Changing a nanobody against a bacterial toxin

Our target was a bacterial toxin, or possibly one domain of it: MRNKRIEFNTEKNDWLKKERGISFEEVIRAIESEAGLLDDVQHSLHKHQHVFVINMRGYAYNVPYVEDEEKIFLKTAYPSRKAKKIYKLK

Our starting nanobody, numbered sequentially rather than by an antibody scheme, was: QVQLQESGGGLVQAGGSLRLSCAASGTNLRNKIVGWYRQAPGKERELVAGIRGSGRTNYADSVKSRFTISRDNAKNTVYLQMNSLKPEDTAVYYCAAGHVLRLDPEYWGQGTQVTVSS

This is the structural model for those sequences.
Amino acid sequence: MRNKRIEFNTEKNDWLKKERGISFEEVIRAIESEAGLLDDVQHSLHKHQHVFVINMRGYAYNVPYVEDEEKIFLKTAYPSRKAKKIYKLK
Amino acid sequence: QVQLQESGGGLVQAGGSLRLSCAASGTNLRNKIVGWYRQAPGKERELVAGIRGSGRTNYADSVKSRFTISRDNAKNTVYLQMNSLKPEDTAVYYCAAGHVLRLDPEYWGQGTQVTVSS
């Protein structure tokens, strides 16, 4: 079973840990799980980017990313009340 | 359990068109990578077209501009519109689906025969 590499900026990960109490490691675990990955959509503002929508601990998060044939690069992660309503998280 | 069911195959004259459908149960295709593969007698199975949850598509060079893959999330169904068909497009066409992080499909349909006569 072969998976794409997942990469991210380590300084951004440190910022997420400090400012939002989340990490890309946790984001990756949610993406990998059937229950955690809610959707994979085109970015509404940056049409060349894409967004994973994930469930972490009952919250919905948007995870903007870019990808090529071998890897996925996670740009950031932020909570979304809109996504929580759309995907019916309580 | 996940099931993928292809339909829409058949016999068509060269230059004609067909639309294949892949309906899924037991999984939600909106967040999966879905692909159409084909296998002609004596040849290896090859990717024809793929679509990601994001809507991004890719095509084999041999079918580019003639085939279009699309998805209807409300029907949990992926389509392959095949135009300007050629005898070399004759094959069994398979729908396959997998997780967005996987390089290879996890689930396969049973296949539908497409035959293009000259």
């Amino acid at each position: 079973m072969r998976n794409k590499r997942i990469e991210f900026n380590t300084e951004k990960n440190d910022w997420l840990k400090k400012e939002r109490g989340i990490s890309f490691e946790e984001v990756i675990r949610a993406i990998e799980s059937e229950a955690g990955l809610l959707d994979d959509v085109q970015h509404s503002l940056h049409k060349h980017q894409h967004v994973f929508v994930i469930n972490m601990r009952g919250y919905a998060y948007n995870v903007p990313y870019v990808e090529d044939e071998e890897k996925i690069f996670l740009k950031t992660a932020y909570p979304s009340r809109k996504a929580k309503k759309i995907y019916k998280l309580k | 359990q996940v099931q993928l069911q292809e339909s829409g195959g058949g016999l068509v004259q060269a230059g004609g068109s067909l639309r294949l459908s892949c309906a899924a149960s037991g999984t939600n295709l909106r967040n999966k990578i879905v692909g159409w593969y084909r296998q002609a007698p004596g040849k290896e199975r090859e990717l024809v077209a793929g679509i990601r949850g994001s809507g991004r598509t890719n095509y084999a060079d041999s079918v580019k501009s003639r085939f279009t893959i699309s998805r209807d999330n409300a029907k949990n169904t992926v389509y392959l519109q095949m135009n300007s068909l050629k005898p070399e497009d004759t094959a069994v066409y398979y729908c396959a689906a997998g997780h967005v992080l996987r390089l290879d499909p996890e689930y396969w349909g049973q296949g539908t025969q497409v035959t293009v006569s000259s």

Every structure and every effect on binding here came from computation, not experiment.

We began with p.Asn31Thr/p.Arg52Lys. In CDR1, Asn31 lay against the toxin's Leu37 and Asp39 and hydrogen-bonded to the Leu37 backbone. In CDR2, Arg52 formed a salt bridge with toxin Glu67, close to the like-charged Lys4. Versus the starting design, the pair was predicted to bind better, and it became our reference. Thr31 kept the packing without the hydrogen bond, and Lys52 kept the bridge, so the contacts did not explain the gain.

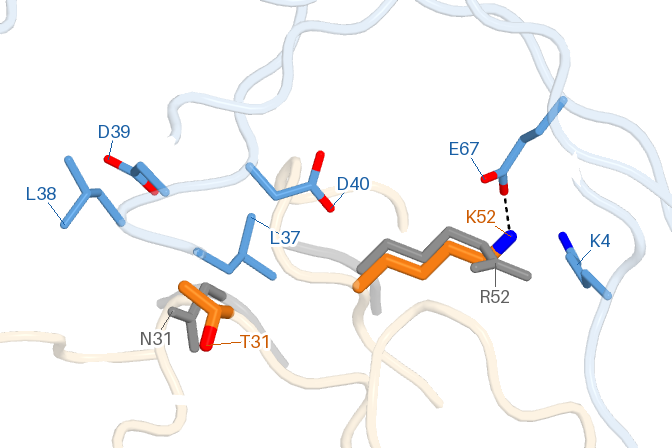
Changes p.Asn31Thr/p.Arg52Lys near toxin Leu37, Asp39, Lys4 and Glu67, with old side chains gray, new ones orange and toxin residues blue. Only one of the repeated predictions is pictured each time, with dashes for its possible hydrogen bonds; some don't hold up in repeat predictions, and the text doesn't count them.

Next came p.Leu103Met in CDR3. Leu103 rested on toxin Arg2, Asn3 and Lys4, with a backbone hydrogen bond to Arg2. With methionine in place, the target was engaged as well as by the reference in the prediction, and we kept leucine. All those contacts survived, as suited a similarly sized hydrophobic side chain.

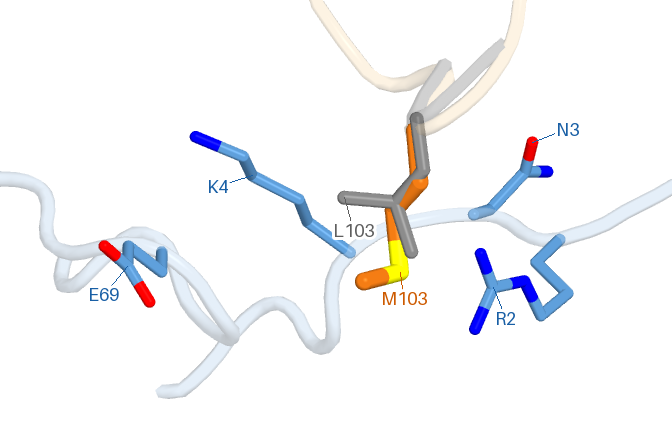
Change p.Leu103Met beside toxin Arg2, Asn3 and Lys4.

In p.Gly53Ala/p.Arg56Tyr, the CDR2 glycine only grazed toxin Asp40, while the arginine hydrogen-bonded to His50 and bridged to Glu67. This candidate was predicted to underperform the reference by far. Ala53 pressed on Asp40, and Tyr56 hardly reached His50. Losing the charge pair was a plausible cost, though either change could have contributed.

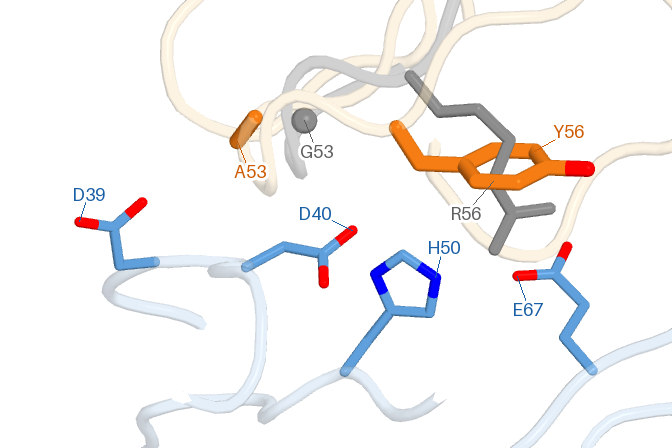
Changes p.Gly53Ala/p.Arg56Tyr among toxin Asp40, His50 and Glu67.

The change p.Arg30Ser replaced a CDR1 arginine that both lay against toxin Asp39 and formed a salt bridge with it. The computed verdict for binding was impairment. Serine made only glancing contact, and was probably too short to cover that surface.

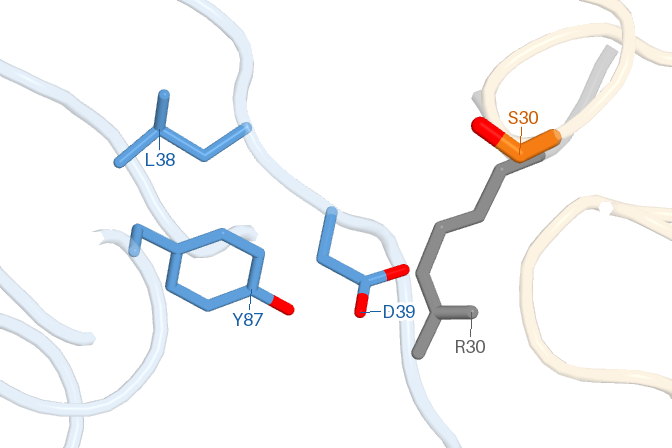
Change p.Arg30Ser beside toxin Asp39.

With p.Gly53Asp, we returned to the glycine skimming toxin Asp40. Versus the reference, modelled binding was worse. Asp53 hydrogen-bonded to toxin His50 but put a negative charge beside Asp40, and the binder's Ser54 lost its backbone bond to that residue. Crowding and repulsion apparently outweighed the new bonds, including those from binder Arg56 to toxin Asp40 and Tyr65.

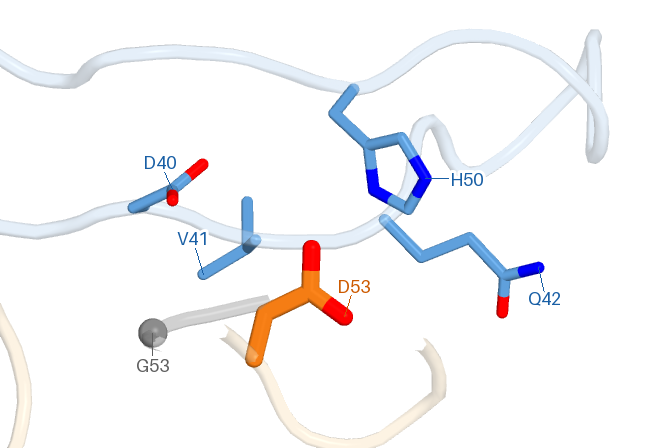
Change p.Gly53Asp near toxin Asp40 and His50.

The candidate p.Thr27Phe/p.Asp104Asn touched two loops. Thr27 in CDR1 hydrogen-bonded to toxin Glu34, and Asp104 in CDR3 paired with toxin Arg2. With both changes in place, the target was expected to be engaged worse than by the reference. Neither new residue held a lasting contact. We had removed a hydroxyl and a charge, and could not tell which mattered more.

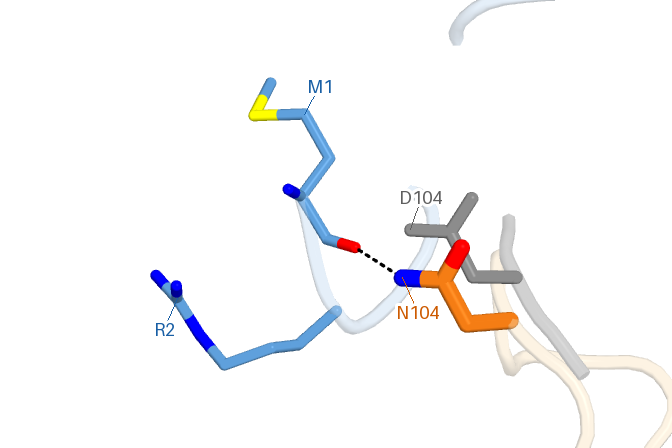
Change p.Asp104Asn near toxin Met1 and Arg2.

Then p.Arg30Leu revisited the arginine paired with toxin Asp39. This binder was predicted to match the reference, which we retained. Leucine still lay against Asp39, without any salt bridge. Set beside serine, this suggested that covering the surface mattered more than positive charge.

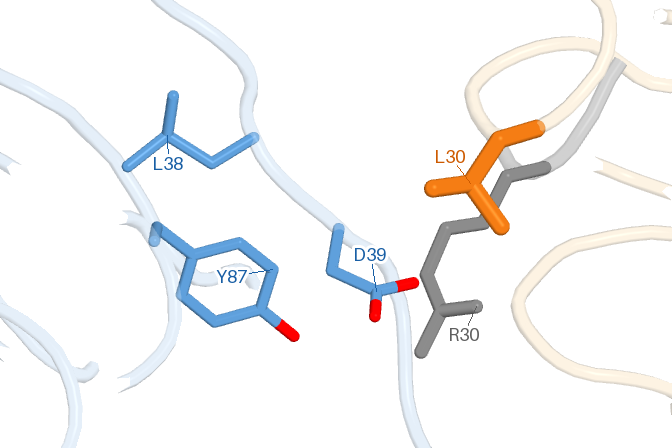
Change p.Arg30Leu beside toxin Leu38 and Asp39.

In p.Thr27Arg/p.Leu103Asp, we replaced the threonine bonded to toxin Glu34 and the leucine lying along toxin Arg2 to Lys4. The computed verdict was severe impairment. Arg27 gained a salt bridge with Glu34, but Asp103 touched only Arg2 and lost the backbone bond, while the binder's Asp104 lost its bridge. Disruption along the toxin's N-terminus seemed the likelier cause, although neither change was tested alone.

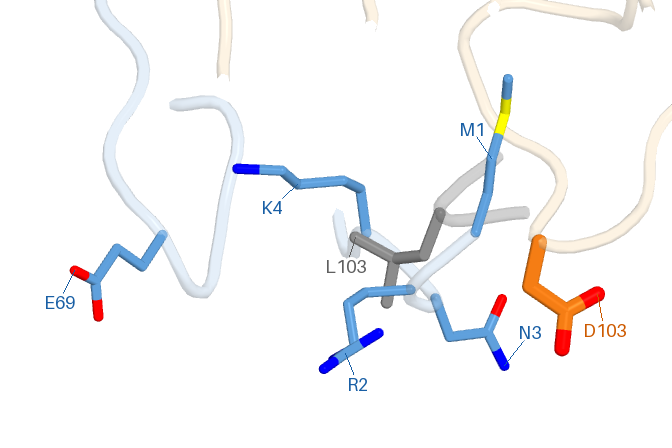
Change p.Leu103Asp beside toxin Arg2, Asn3 and Lys4.

The change p.Ser54Asp concerned a CDR2 serine that touched toxin Asp40, Val41 and His50, bonding to the Asp40 backbone and to His50. Versus the reference, it was predicted to bind about equally well, and we kept serine. Aspartate preserved both bonds, which perhaps made the nearby negative charge of Asp40 tolerable.

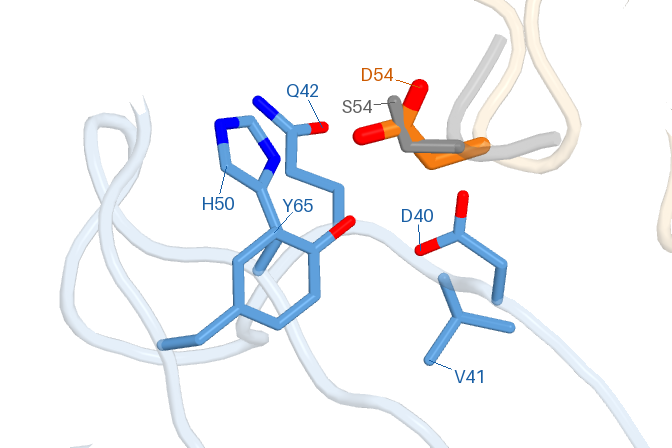
Change p.Ser54Asp near toxin Asp40, Val41 and His50.

We then took p.Gly53Ala alone, at the glycine just brushing toxin Asp40. With alanine in place, the modelled target was engaged worse than by the reference. The methyl group met Asp40, and the binder's Ser54 again lost its backbone bond there, so even a small side chain seemed to displace the loop. The larger drop with the earlier pair suggested that replacing Arg56 had carried its own cost.

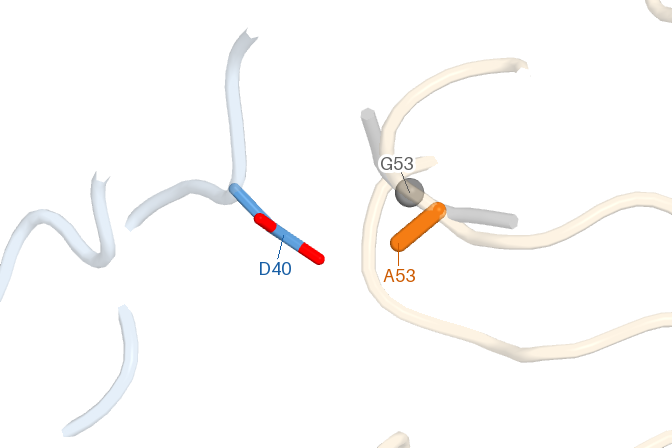
Change p.Gly53Ala against toxin Asp40.

Back in CDR3 came p.Leu101Tyr. Leu101 nestled against toxin Ile6, Ile31 and Glu32, with a backbone bond to Lys4. The tyrosine binder was predicted to outbind the reference, and took its place. Tyr101 kept the Lys4 bond, lay against Asn3 and Glu32, and hydrogen-bonded to the Glu32 backbone. Nearby, binder His99 moved from toxin Ile31 to Glu34, and binder Val100 reached toxin Leu37. A ring with a polar tip apparently suited this partly polar patch.

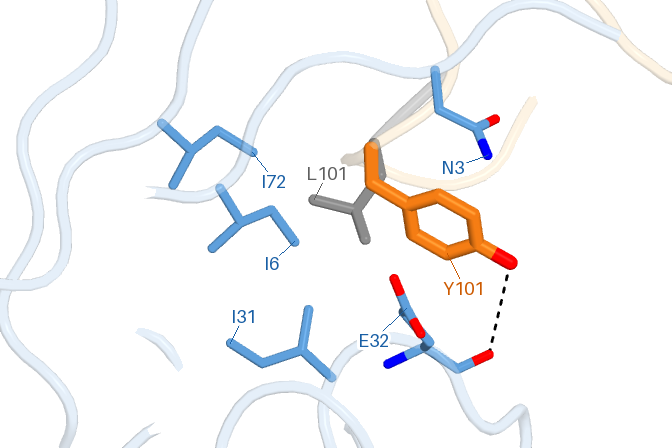
Change p.Leu101Tyr among toxin Asn3, Ile6, Ile31 and Glu32.

With p.Tyr101Arg, we exchanged that tyrosine and its contacts with toxin Asn3, Lys4 and Glu32. The computed verdict was a large impairment. Arginine had the same neighbours and even bridged to Glu32, but the bond to the Glu32 backbone vanished, as did the bond from binder His99 to toxin Glu34. A flexible, charged chain was probably a poor substitute for either the ring or leucine.

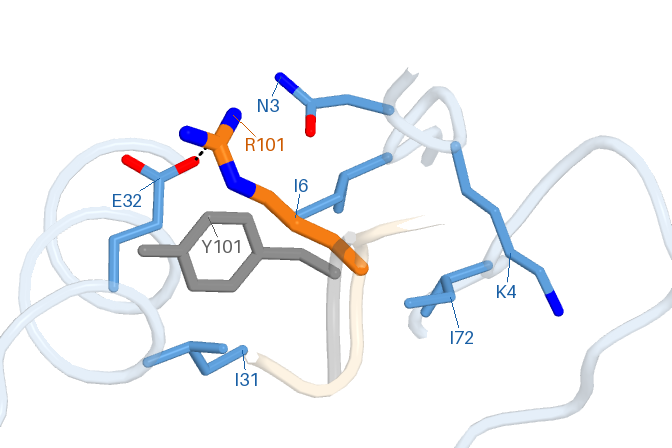
Change p.Tyr101Arg near toxin Asn3, Lys4 and Glu32.

The change p.Lys52Asp reversed the charge of the lysine that paired with toxin Glu67 near Lys4. Versus the reference, predicted binding was far worse. No reliable arrangement of the complex emerged, so we had no new contacts to read. Repulsion from Glu67 was a reasonable guess.

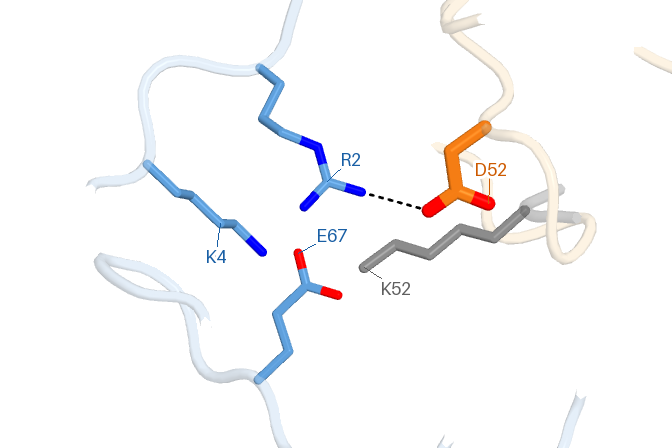
Change p.Lys52Asp with toxin Lys4 and Glu67.

The pair p.Tyr101Leu/p.Leu103Arg replaced the tyrosine bonded to the toxin's Glu32 backbone and the leucine along its N-terminus. With these in place, the target was expected to be engaged worse than by the reference. Leu101 resumed its old contacts, while Arg103 kept the Arg2 backbone bond and added one to the backbone of toxin Glu70. Undoing the tyrosine could have explained the drop by itself, leaving the arginine's effect unresolved.

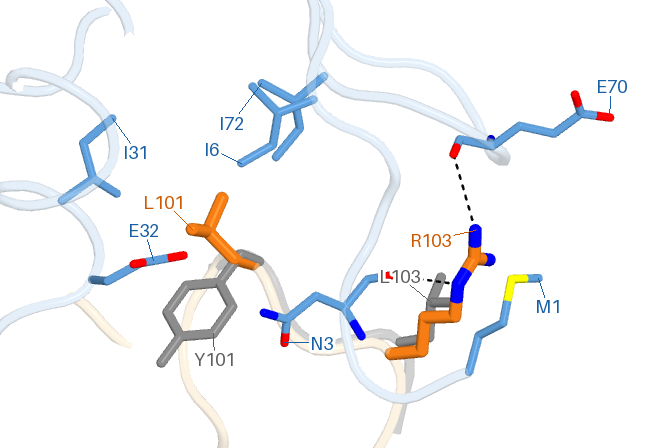
Changes p.Tyr101Leu/p.Leu103Arg near toxin Asn3, Ile31, Glu32 and Glu70.

Next, p.Leu103Phe put a ring where leucine covered toxin Arg2, Asn3 and Lys4. This binder matched the reference in the prediction, so leucine stayed. Phenylalanine preserved the contacts and also touched toxin Glu70. As with methionine, the exact hydrophobic shape seemed to matter little.

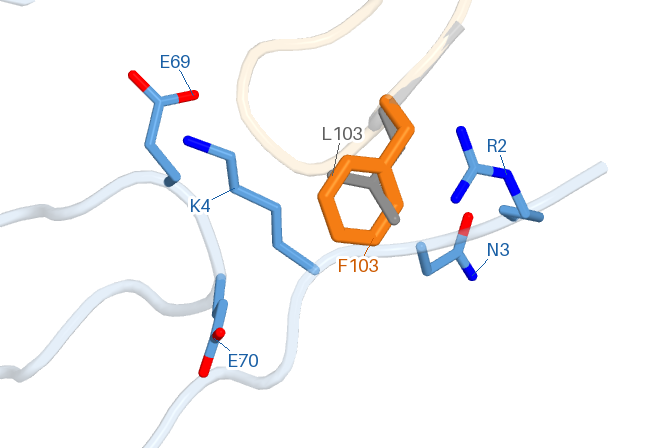
Change p.Leu103Phe beside toxin Arg2, Asn3, Lys4 and Glu70.

In p.Arg30Glu/p.His99Tyr, the arginine had bridged to toxin Asp39 and the CDR3 histidine had hydrogen-bonded to toxin Glu34. The computed verdict was heavy impairment. Glu30 made no persistent contact, Tyr99 merely leaned on Glu34, and the binder's Lys32 lost its bridge to Glu34. Repulsion from Asp39 and weakened bonding to Glu34 could both have contributed.

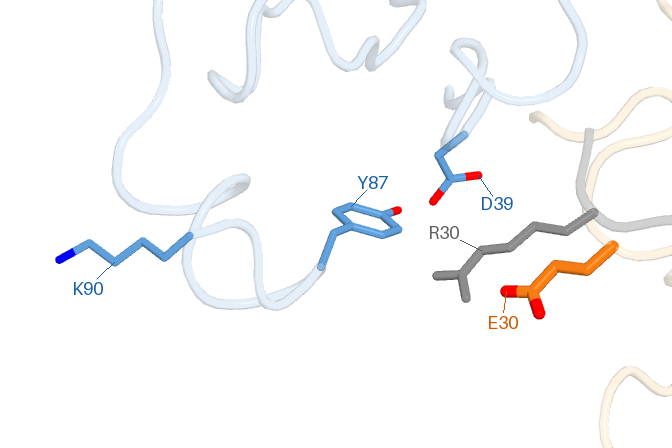
Change p.Arg30Glu near toxin Asp39.

The change p.Gly55Thr gave a side chain to a CDR2 glycine with no stable toxin contact. Versus the reference, it was predicted to bind better, and we carried it forward. Thr55 settled against toxin Gln42, and the binder's Ser54 gave up some packing but bonded to the Gln42 backbone. The small polar side chain probably extended the interface along this strand.

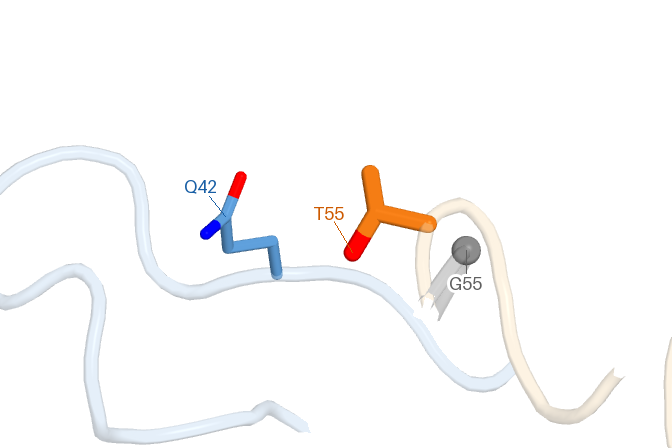
Change p.Gly55Thr beside toxin Gln42.

With p.Gly53Lys, we placed a long, positive side chain where glycine lightly touched toxin Asp40. The modelled target was engaged far worse than by the reference. Lys53 reached toxin Asp40, His50 and Tyr65 and bridged to Glu67, but binder Ser54 and Thr55 lost Gln42, and binder Arg56 lost its bridge to Asp40. Like alanine and aspartate, lysine seemed to gain contacts at its neighbours' expense.

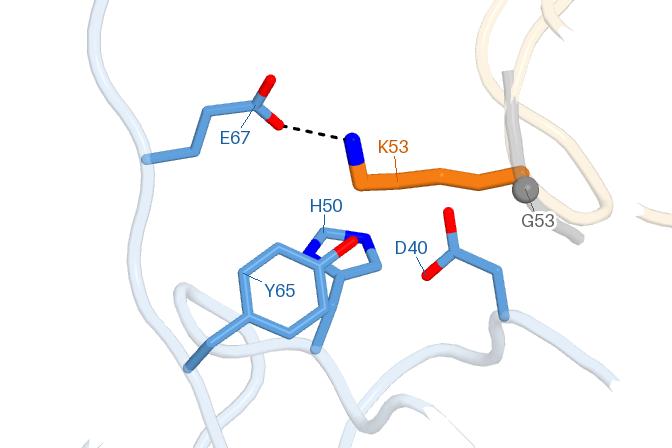
Change p.Gly53Lys among toxin Asp40, His50, Tyr65 and Glu67.

Our best design therefore carried p.Asn31Thr/p.Arg52Lys/p.Gly55Thr/p.Leu101Tyr. It was predicted to bind far better than the start, with a confidently modelled interface, and its sequence was: QVQLQESGGGLVQAGGSLRLSCAASGTNLRTKIVGWYRQAPGKERELVAGIKGSTRTNYADSVKSRFTISRDNAKNTVYLQMNSLKPEDTAVYYCAAGHVYRLDPEYWGQGTQVTVSS

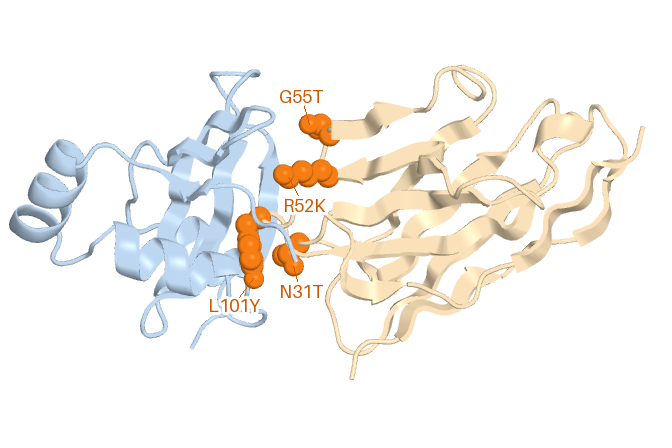
The final complex, with the toxin pale blue, the nanobody pale orange and the side chains that differ from the start as orange spheres.

So what did this toxin want from a binder? In CDR3, the predictions favored backbone bonds from positions 101 and 103 to the toxin's N-terminal stretch, with tyrosine at 101 reaching toxin Glu32 and leucine, methionine or phenylalanine at 103. In CDR2, they favored positive residues at 52 and 56 facing toxin Glu67, glycine at 53, serine or aspartate at 54, and threonine at 55 against toxin Gln42. In CDR1, they favored a side chain at 30 large enough to cover toxin Asp39. The best design also had Thr31 on toxin Leu37 and Leu38, Thr27, Lys32 and His99 around toxin Glu34, and Asp104 against toxin Arg2, though their separate contributions were never isolated.

The predictions disfavored every side chain tried at binder position 53, serine at 30, aspartate at 52 and arginine at 101, and, less certainly, acidic residues at 30 and 103. Three candidates gained a salt bridge at a changed residue and still fell far behind, so the predictions favored preserving the neighbouring contacts over adding a charge pair.